Changing a minibinder against a bacterial R3H domain-containing protein

The target is a bacterial R3H domain-containing protein, or possibly one domain of it: MSEQHAIPDESLTGFSATGTDLEALRDQLREQAGGAELYYQEDPAEDGSGTVTVHAWPRTQVMDLIYRLAFPVVRIFDNRAQLKIKSNRAVTDFFVMINSRRSGQFIGQHGRTLDAVETLIGHSVSRRFPRWVNLTVDIDNYRRKRQSFLENMVTKIIRDIEYDHKERPVPGLLPKERRFVHHFLTDHPYLTTESRGDTRDTRTLFILPRSDIQE

The starting binder is: MKKKKKKKKKLKKLRKKIIKEVKELLEALAKAASEGGNQEDVNQLVDEIIDWVMEKFERLRKLEAEQ

All structures and binding changes here are computed predictions, not laboratory measurements.

The first mutant changes I to L at position 50, in the binder's second helix, where the isoleucine rests against target L120 and S124. Predicted affinity is essentially unchanged, so the starting design remains the reference. Leucine reaches the same two residues and seems an adequate substitute, although binder N43 and V46 give up their packing against target R127 and S124, respectively.

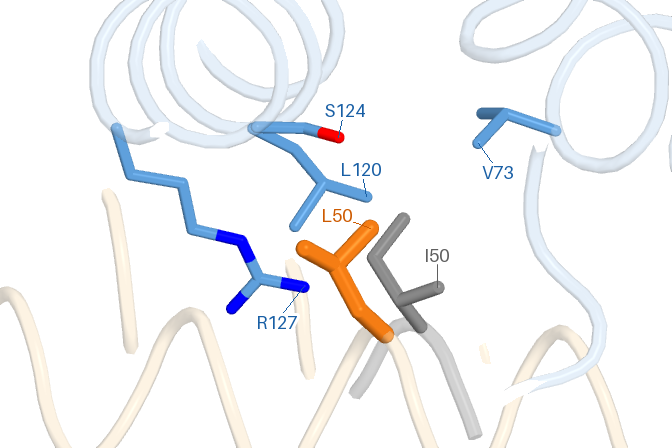
I to L at position 50 near target V73, L120, S124 and R127, with the old side chain gray, the new one orange and target residues blue. In every panel, a dashed line is a polar contact in that particular model; some don't hold up in repeat predictions, and the text doesn't count them.

Next come A to S at position 30, A to P at 33 and V to P at 46. The alanines, in the first helix, only graze target A116, T119 and H123, while the valine, in the second, lies against H123 and S124. The modelled interface deteriorates sharply, and the binder cannot be placed reliably. Proline lacks the backbone NH that a helix needs, so disrupting both helices is a plausible cause.

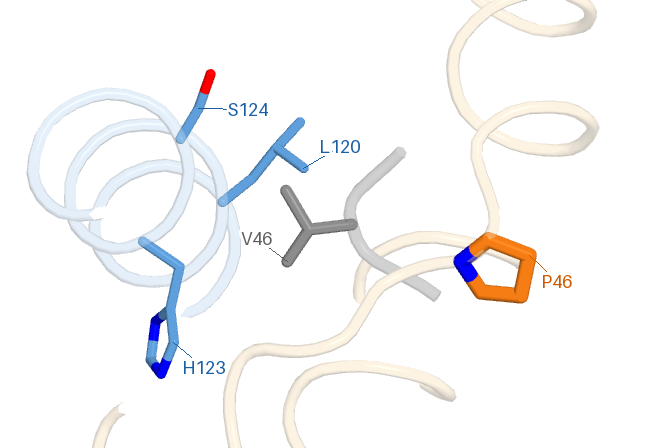
V to P at position 46, laid onto the reference pose, with target L120, H123 and S124.

Another mutant combines I to Q at position 19, L to A at 26 and F to I at 57. I19 contacts target I76 and F77, L26 sits among F77, A116, V117 and L120, and F57 covers F71, P72 and R75. The combination is predicted to impair binding. Q19 keeps its neighbours and hydrogen-bonds to the target's I76 backbone, but A26 reaches only A116, and I57 only P72 and I76. Lost hydrophobic packing, perhaps especially at 26, is the likely cost.

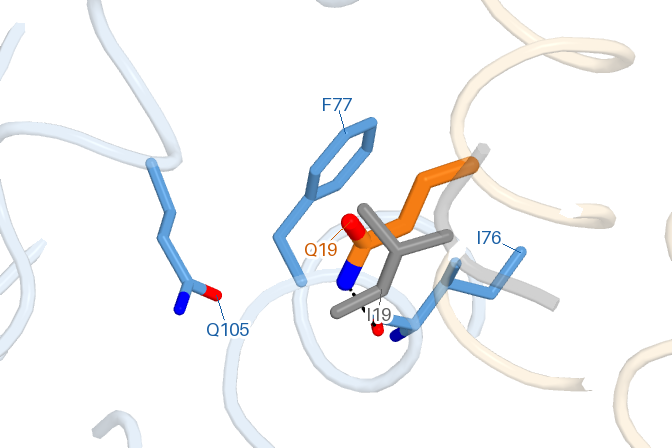
I to Q at position 19, with target I76, F77 and Q105.

Now S goes to N at position 34, Q to R at 44 and D to P at 47. S34 brushes target R200, Q44 has no stable partner, and D47 forms a salt bridge with target R127. By the score, this mutant is level with the reference, which stays. N34 gains a backbone hydrogen bond to R200, R44 remains free, and the salt bridge disappears. That bridge may be dispensable, or the new bond may offset it. Proline is perhaps tolerated because 47 lies near the start of its helix.

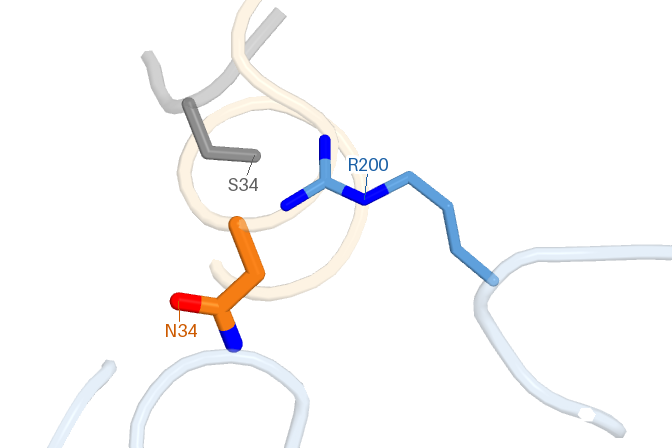
S to N at position 34, with target R200.

The following changes are V to E at position 42, Q to A at 44 and E to D at 64, all in the second helix. V42 lightly touches target H123, Q44 contacts nothing consistently, and E64 lies against and hydrogen-bonds to N79 in a target loop. Predicted affinity decreases steeply. None of the new residues holds a target contact, and binder V46 loses target S124. Aspartate may be too short to reach N79, though the new charge at 42 could also be responsible.

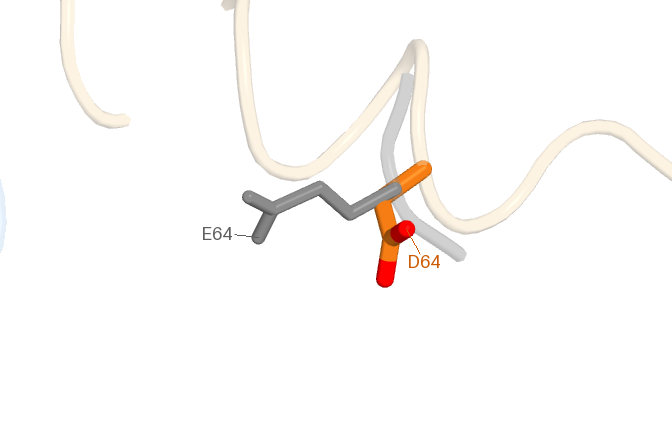
E to D at position 64, with the old binder laid onto the new pose and no target residue near enough to draw.

K to N at position 56 replaces a second-helix lysine that just reaches target I76. The modelled interface neither improves nor deteriorates, and the change is not kept. Asparagine has no lasting target contact, suggesting that the lysine contributed little.

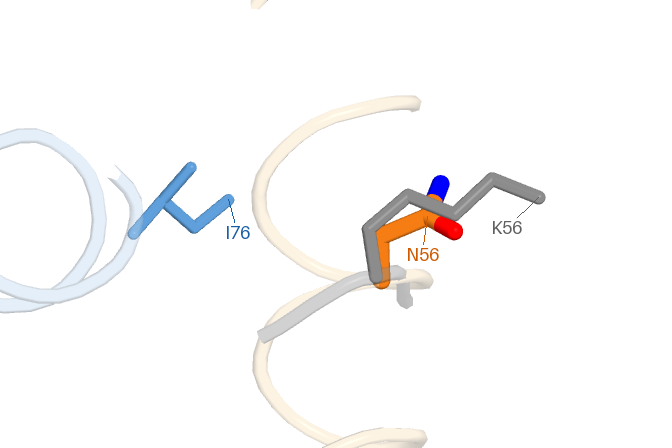
K to N at position 56, with target I76.

V to A at position 53 alters a second-helix residue that presses on target P72 and V73. Predicted affinity increases, and this mutant becomes the reference. Alanine only skims P72, V73 and I76, so added contact at this position does not explain the gain. A smaller side chain may let the helix settle more comfortably, and alanine also favors helical structure more than valine does.

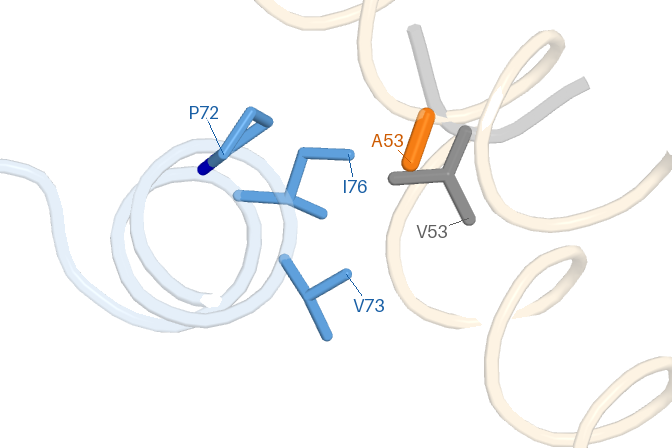
V to A at position 53, with target P72, V73 and I76.

With A53 in place, V goes to I at position 46, where the valine now nestles against target L120, H123 and S124. This is predicted to impair binding severely, and no dependable pose emerges. Isoleucine adds only one carbon, so I suspect that there is very little room against this target helix.

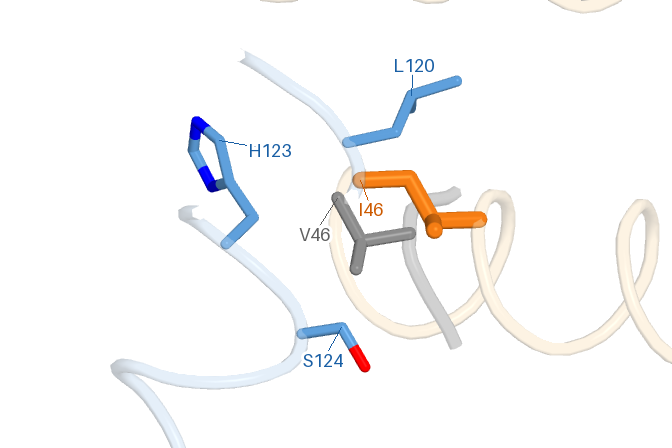
V to I at position 46, with target L120, H123 and S124.

The next mutant has I to R at position 19, V to L at 46 and W to Y at 52. I19 leans on target I76 and F77, V46 on L120, H123 and S124, and W52 faintly on I76. It is far inferior by the score, with an uncertain placement. Leucine may crowd the site as isoleucine seemed to, but arginine also brings charge to a hydrophobic patch near target R102, and the effects cannot be separated.

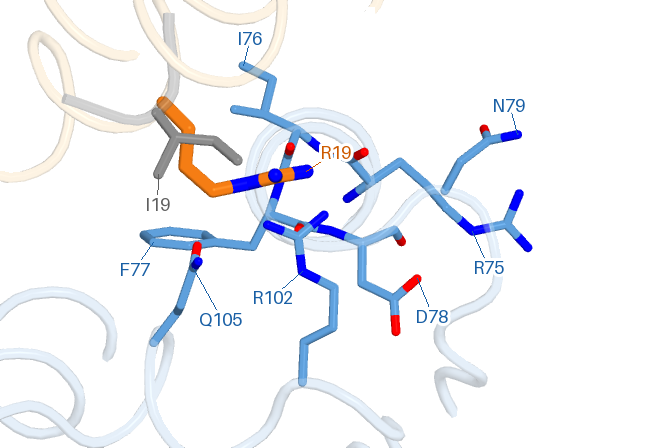
I to R at position 19, laid onto the reference pose, with target R75, I76, F77, D78, N79, R102 and Q105.

Then come K to N at position 23, D to E at 47 and A to L at 53. K23, in the first helix, lies along target F77 and Q105, D47 pairs with R127, and A53 skims P72, V73 and I76. The modelled interface deteriorates greatly. E47 preserves the salt bridge, but N23 only grazes F77 and T113, and L53 has just weak contact with V73, I76 and L120. Binder L26, N43 and V46 each lose a partner too. Leucine may wedge the helix away, while asparagine lacks lysine's long aliphatic stem.

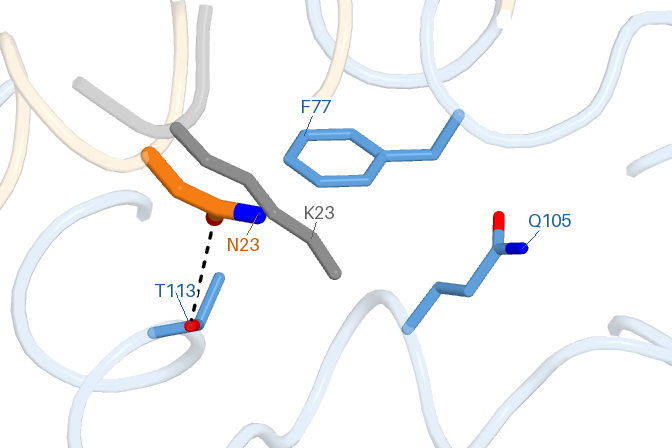
K to N at position 23, with target F77, Q105 and T113.

Another mutant carries R to P at position 15, I to L at 19 and A to D at 53. R15, in the first helix, hydrogen-bonds to the backbone of target R75 and I76 and rests on N79; I19 meets I76 and F77, and A53 sits by P72, V73 and I76. Predicted affinity decreases drastically, leaving no trustworthy pose. Proline cannot supply arginine's hydrogen bonds and strains the helix, while aspartate puts charge against nonpolar residues. Either could be enough.

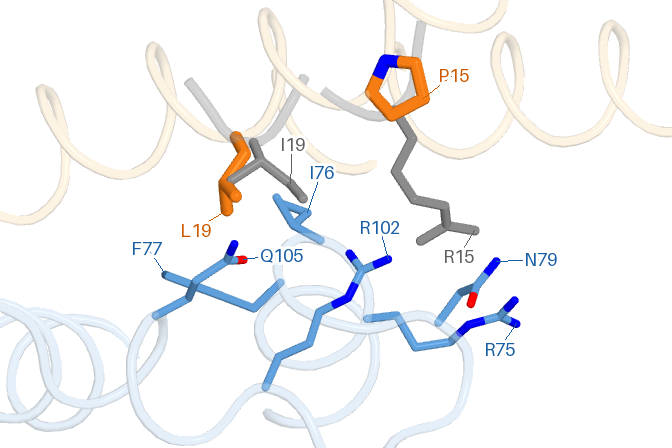
I to L at position 19 and R to P at 15, with target R75, I76, F77, N79, R102 and Q105.

Now K goes to R at position 3, V to L at 22 and I to M at 50. K3 has no regular target partner, V22 in the first helix contacts target F77, and I50 contacts L120 and S124. The modelled interface improves, and all three changes enter the reference. R3 remains free, L22 adds I76, and M50 extends to L69 and V73 while keeping its old partners, although binder V46 loses L120. Fuller hydrophobic packing is the likely benefit. Flexible methionine bridges two target helices, which leucine did not do, but neither 22 nor 50 can be credited alone.

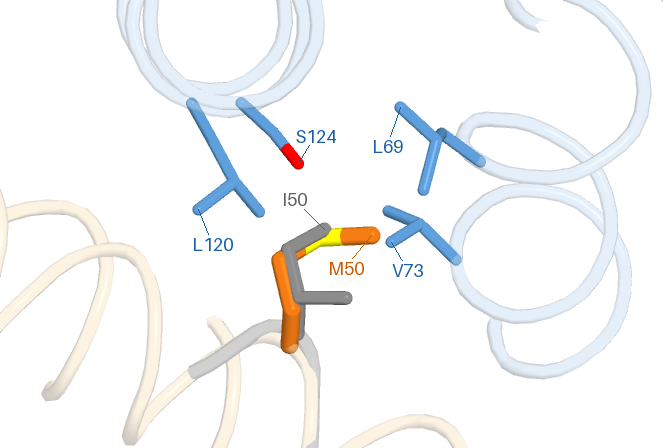
I to M at position 50, with target L69, V73, L120 and S124.

F to A at position 57 removes the second-helix ring lying over target F71, P72 and R75. Predicted affinity holds about steady, and the reference stands. Alanine retains only P72, while binder K23 and M50 lose target F77 and V73, respectively. The contacts do not explain this tolerance, but it suggests that position 57 was not the main problem in the earlier mutant containing I57.

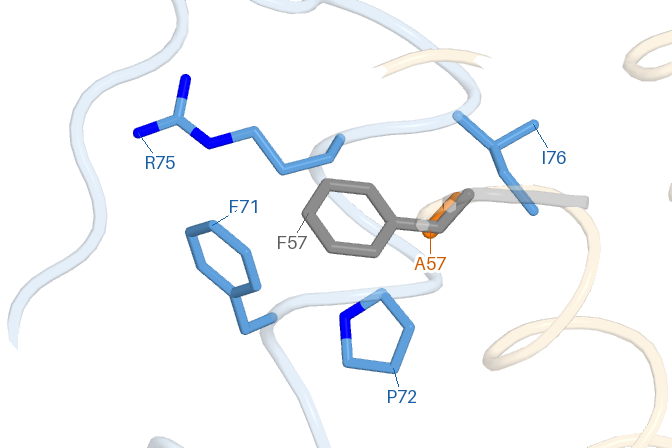
F to A at position 57, with target F71, P72, R75 and I76.

K to I at position 56 revisits the lysine at the edge of target I76. The mutant is comparable by the score and is not adopted. Isoleucine sits firmly against I76, but binder I18 loses that same partner, so one contact may simply replace another.

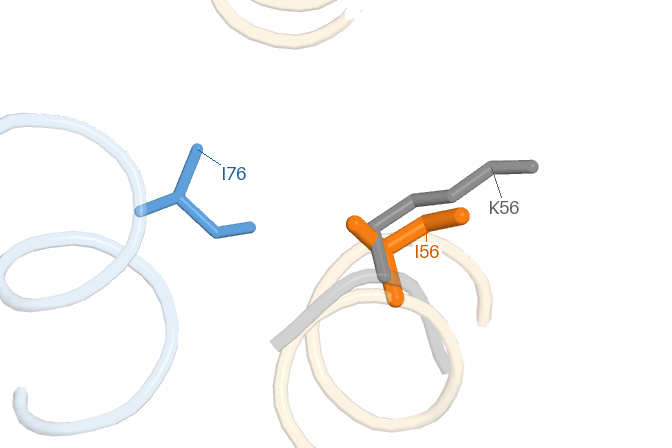
K to I at position 56, with target I76.

M to I at position 54 changes a second-helix residue resting on target P72. No appreciable effect on binding is predicted, and methionine stays. Isoleucine also meets P72, so either nonpolar side chain appears to serve.

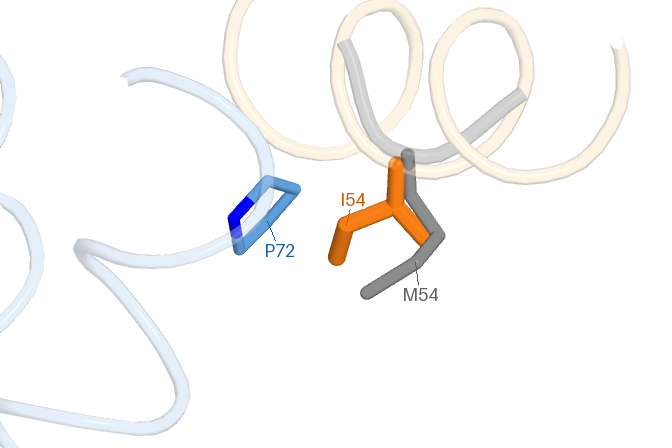
M to I at position 54, with target P72.

A further mutant combines I to V at position 18, K to N at 23 and A to K at 53. I18, in the first helix, contacts target I76, K23 contacts F77 and Q105, and A53 lightly touches P72, V73 and I76. These changes are predicted to impair binding heavily. V18 keeps I76, N23 again only brushes F77 and T113, and K53 pushes against P72 and V73. Binder M50 loses V73, while binder Q39, V42 and V46 gain contacts around target H123 and L120. A bulky, charged residue at 53 may shift the helix, though N23 could share the cost.

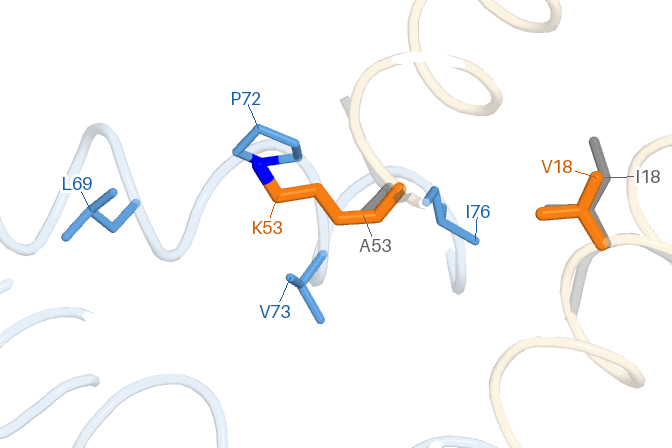
A to K at position 53 and I to V at 18, with target L69, P72, V73 and I76.

The best design overall carries K to R at position 3, V to L at 22, I to M at 50 and V to A at 53. It is superior to the start by the score, and its interface is confidently predicted.

Its sequence is: MKRKKKKKKKLKKLRKKIIKELKELLEALAKAASEGGNQEDVNQLVDEIMDWAMEKFERLRKLEAEQ

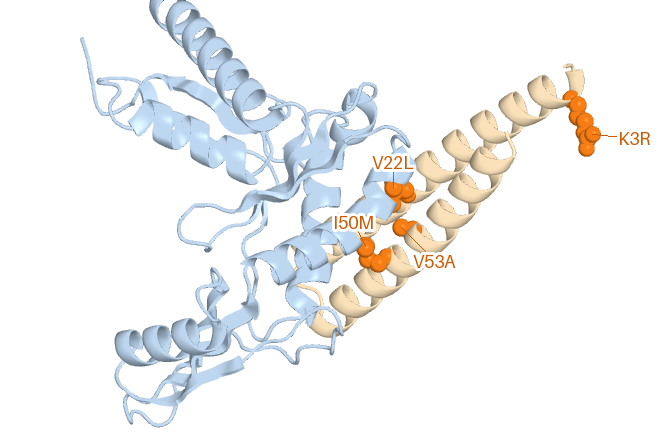
The whole final complex, with the target pale blue, the binder pale orange and the side chains that differ from the start as orange spheres.

The predictions favor two intact binder helices covering the target's hydrophobic surface around V73, I76, F77 and L120. On the first, nonpolar I18, I19, L22, L26 and L29 carry the packing. On the second, they favor I49, a long, flexible methionine at 50, a small alanine at 53 and a valine at 46, where even isoleucine is rejected. Around the edges, binder R15, K23 and E64 seem worth keeping for their reach to the target's R75 and I76 backbone, Q105 and N79, respectively, though each was changed only alongside others. Positions 54, 56 and 57 are more forgiving, and the salt bridge from 47 may be optional. The predictions argue against enlarging 46 and, less directly, against bulk or charge at 53, trimming 26, and placing prolines well inside either helix.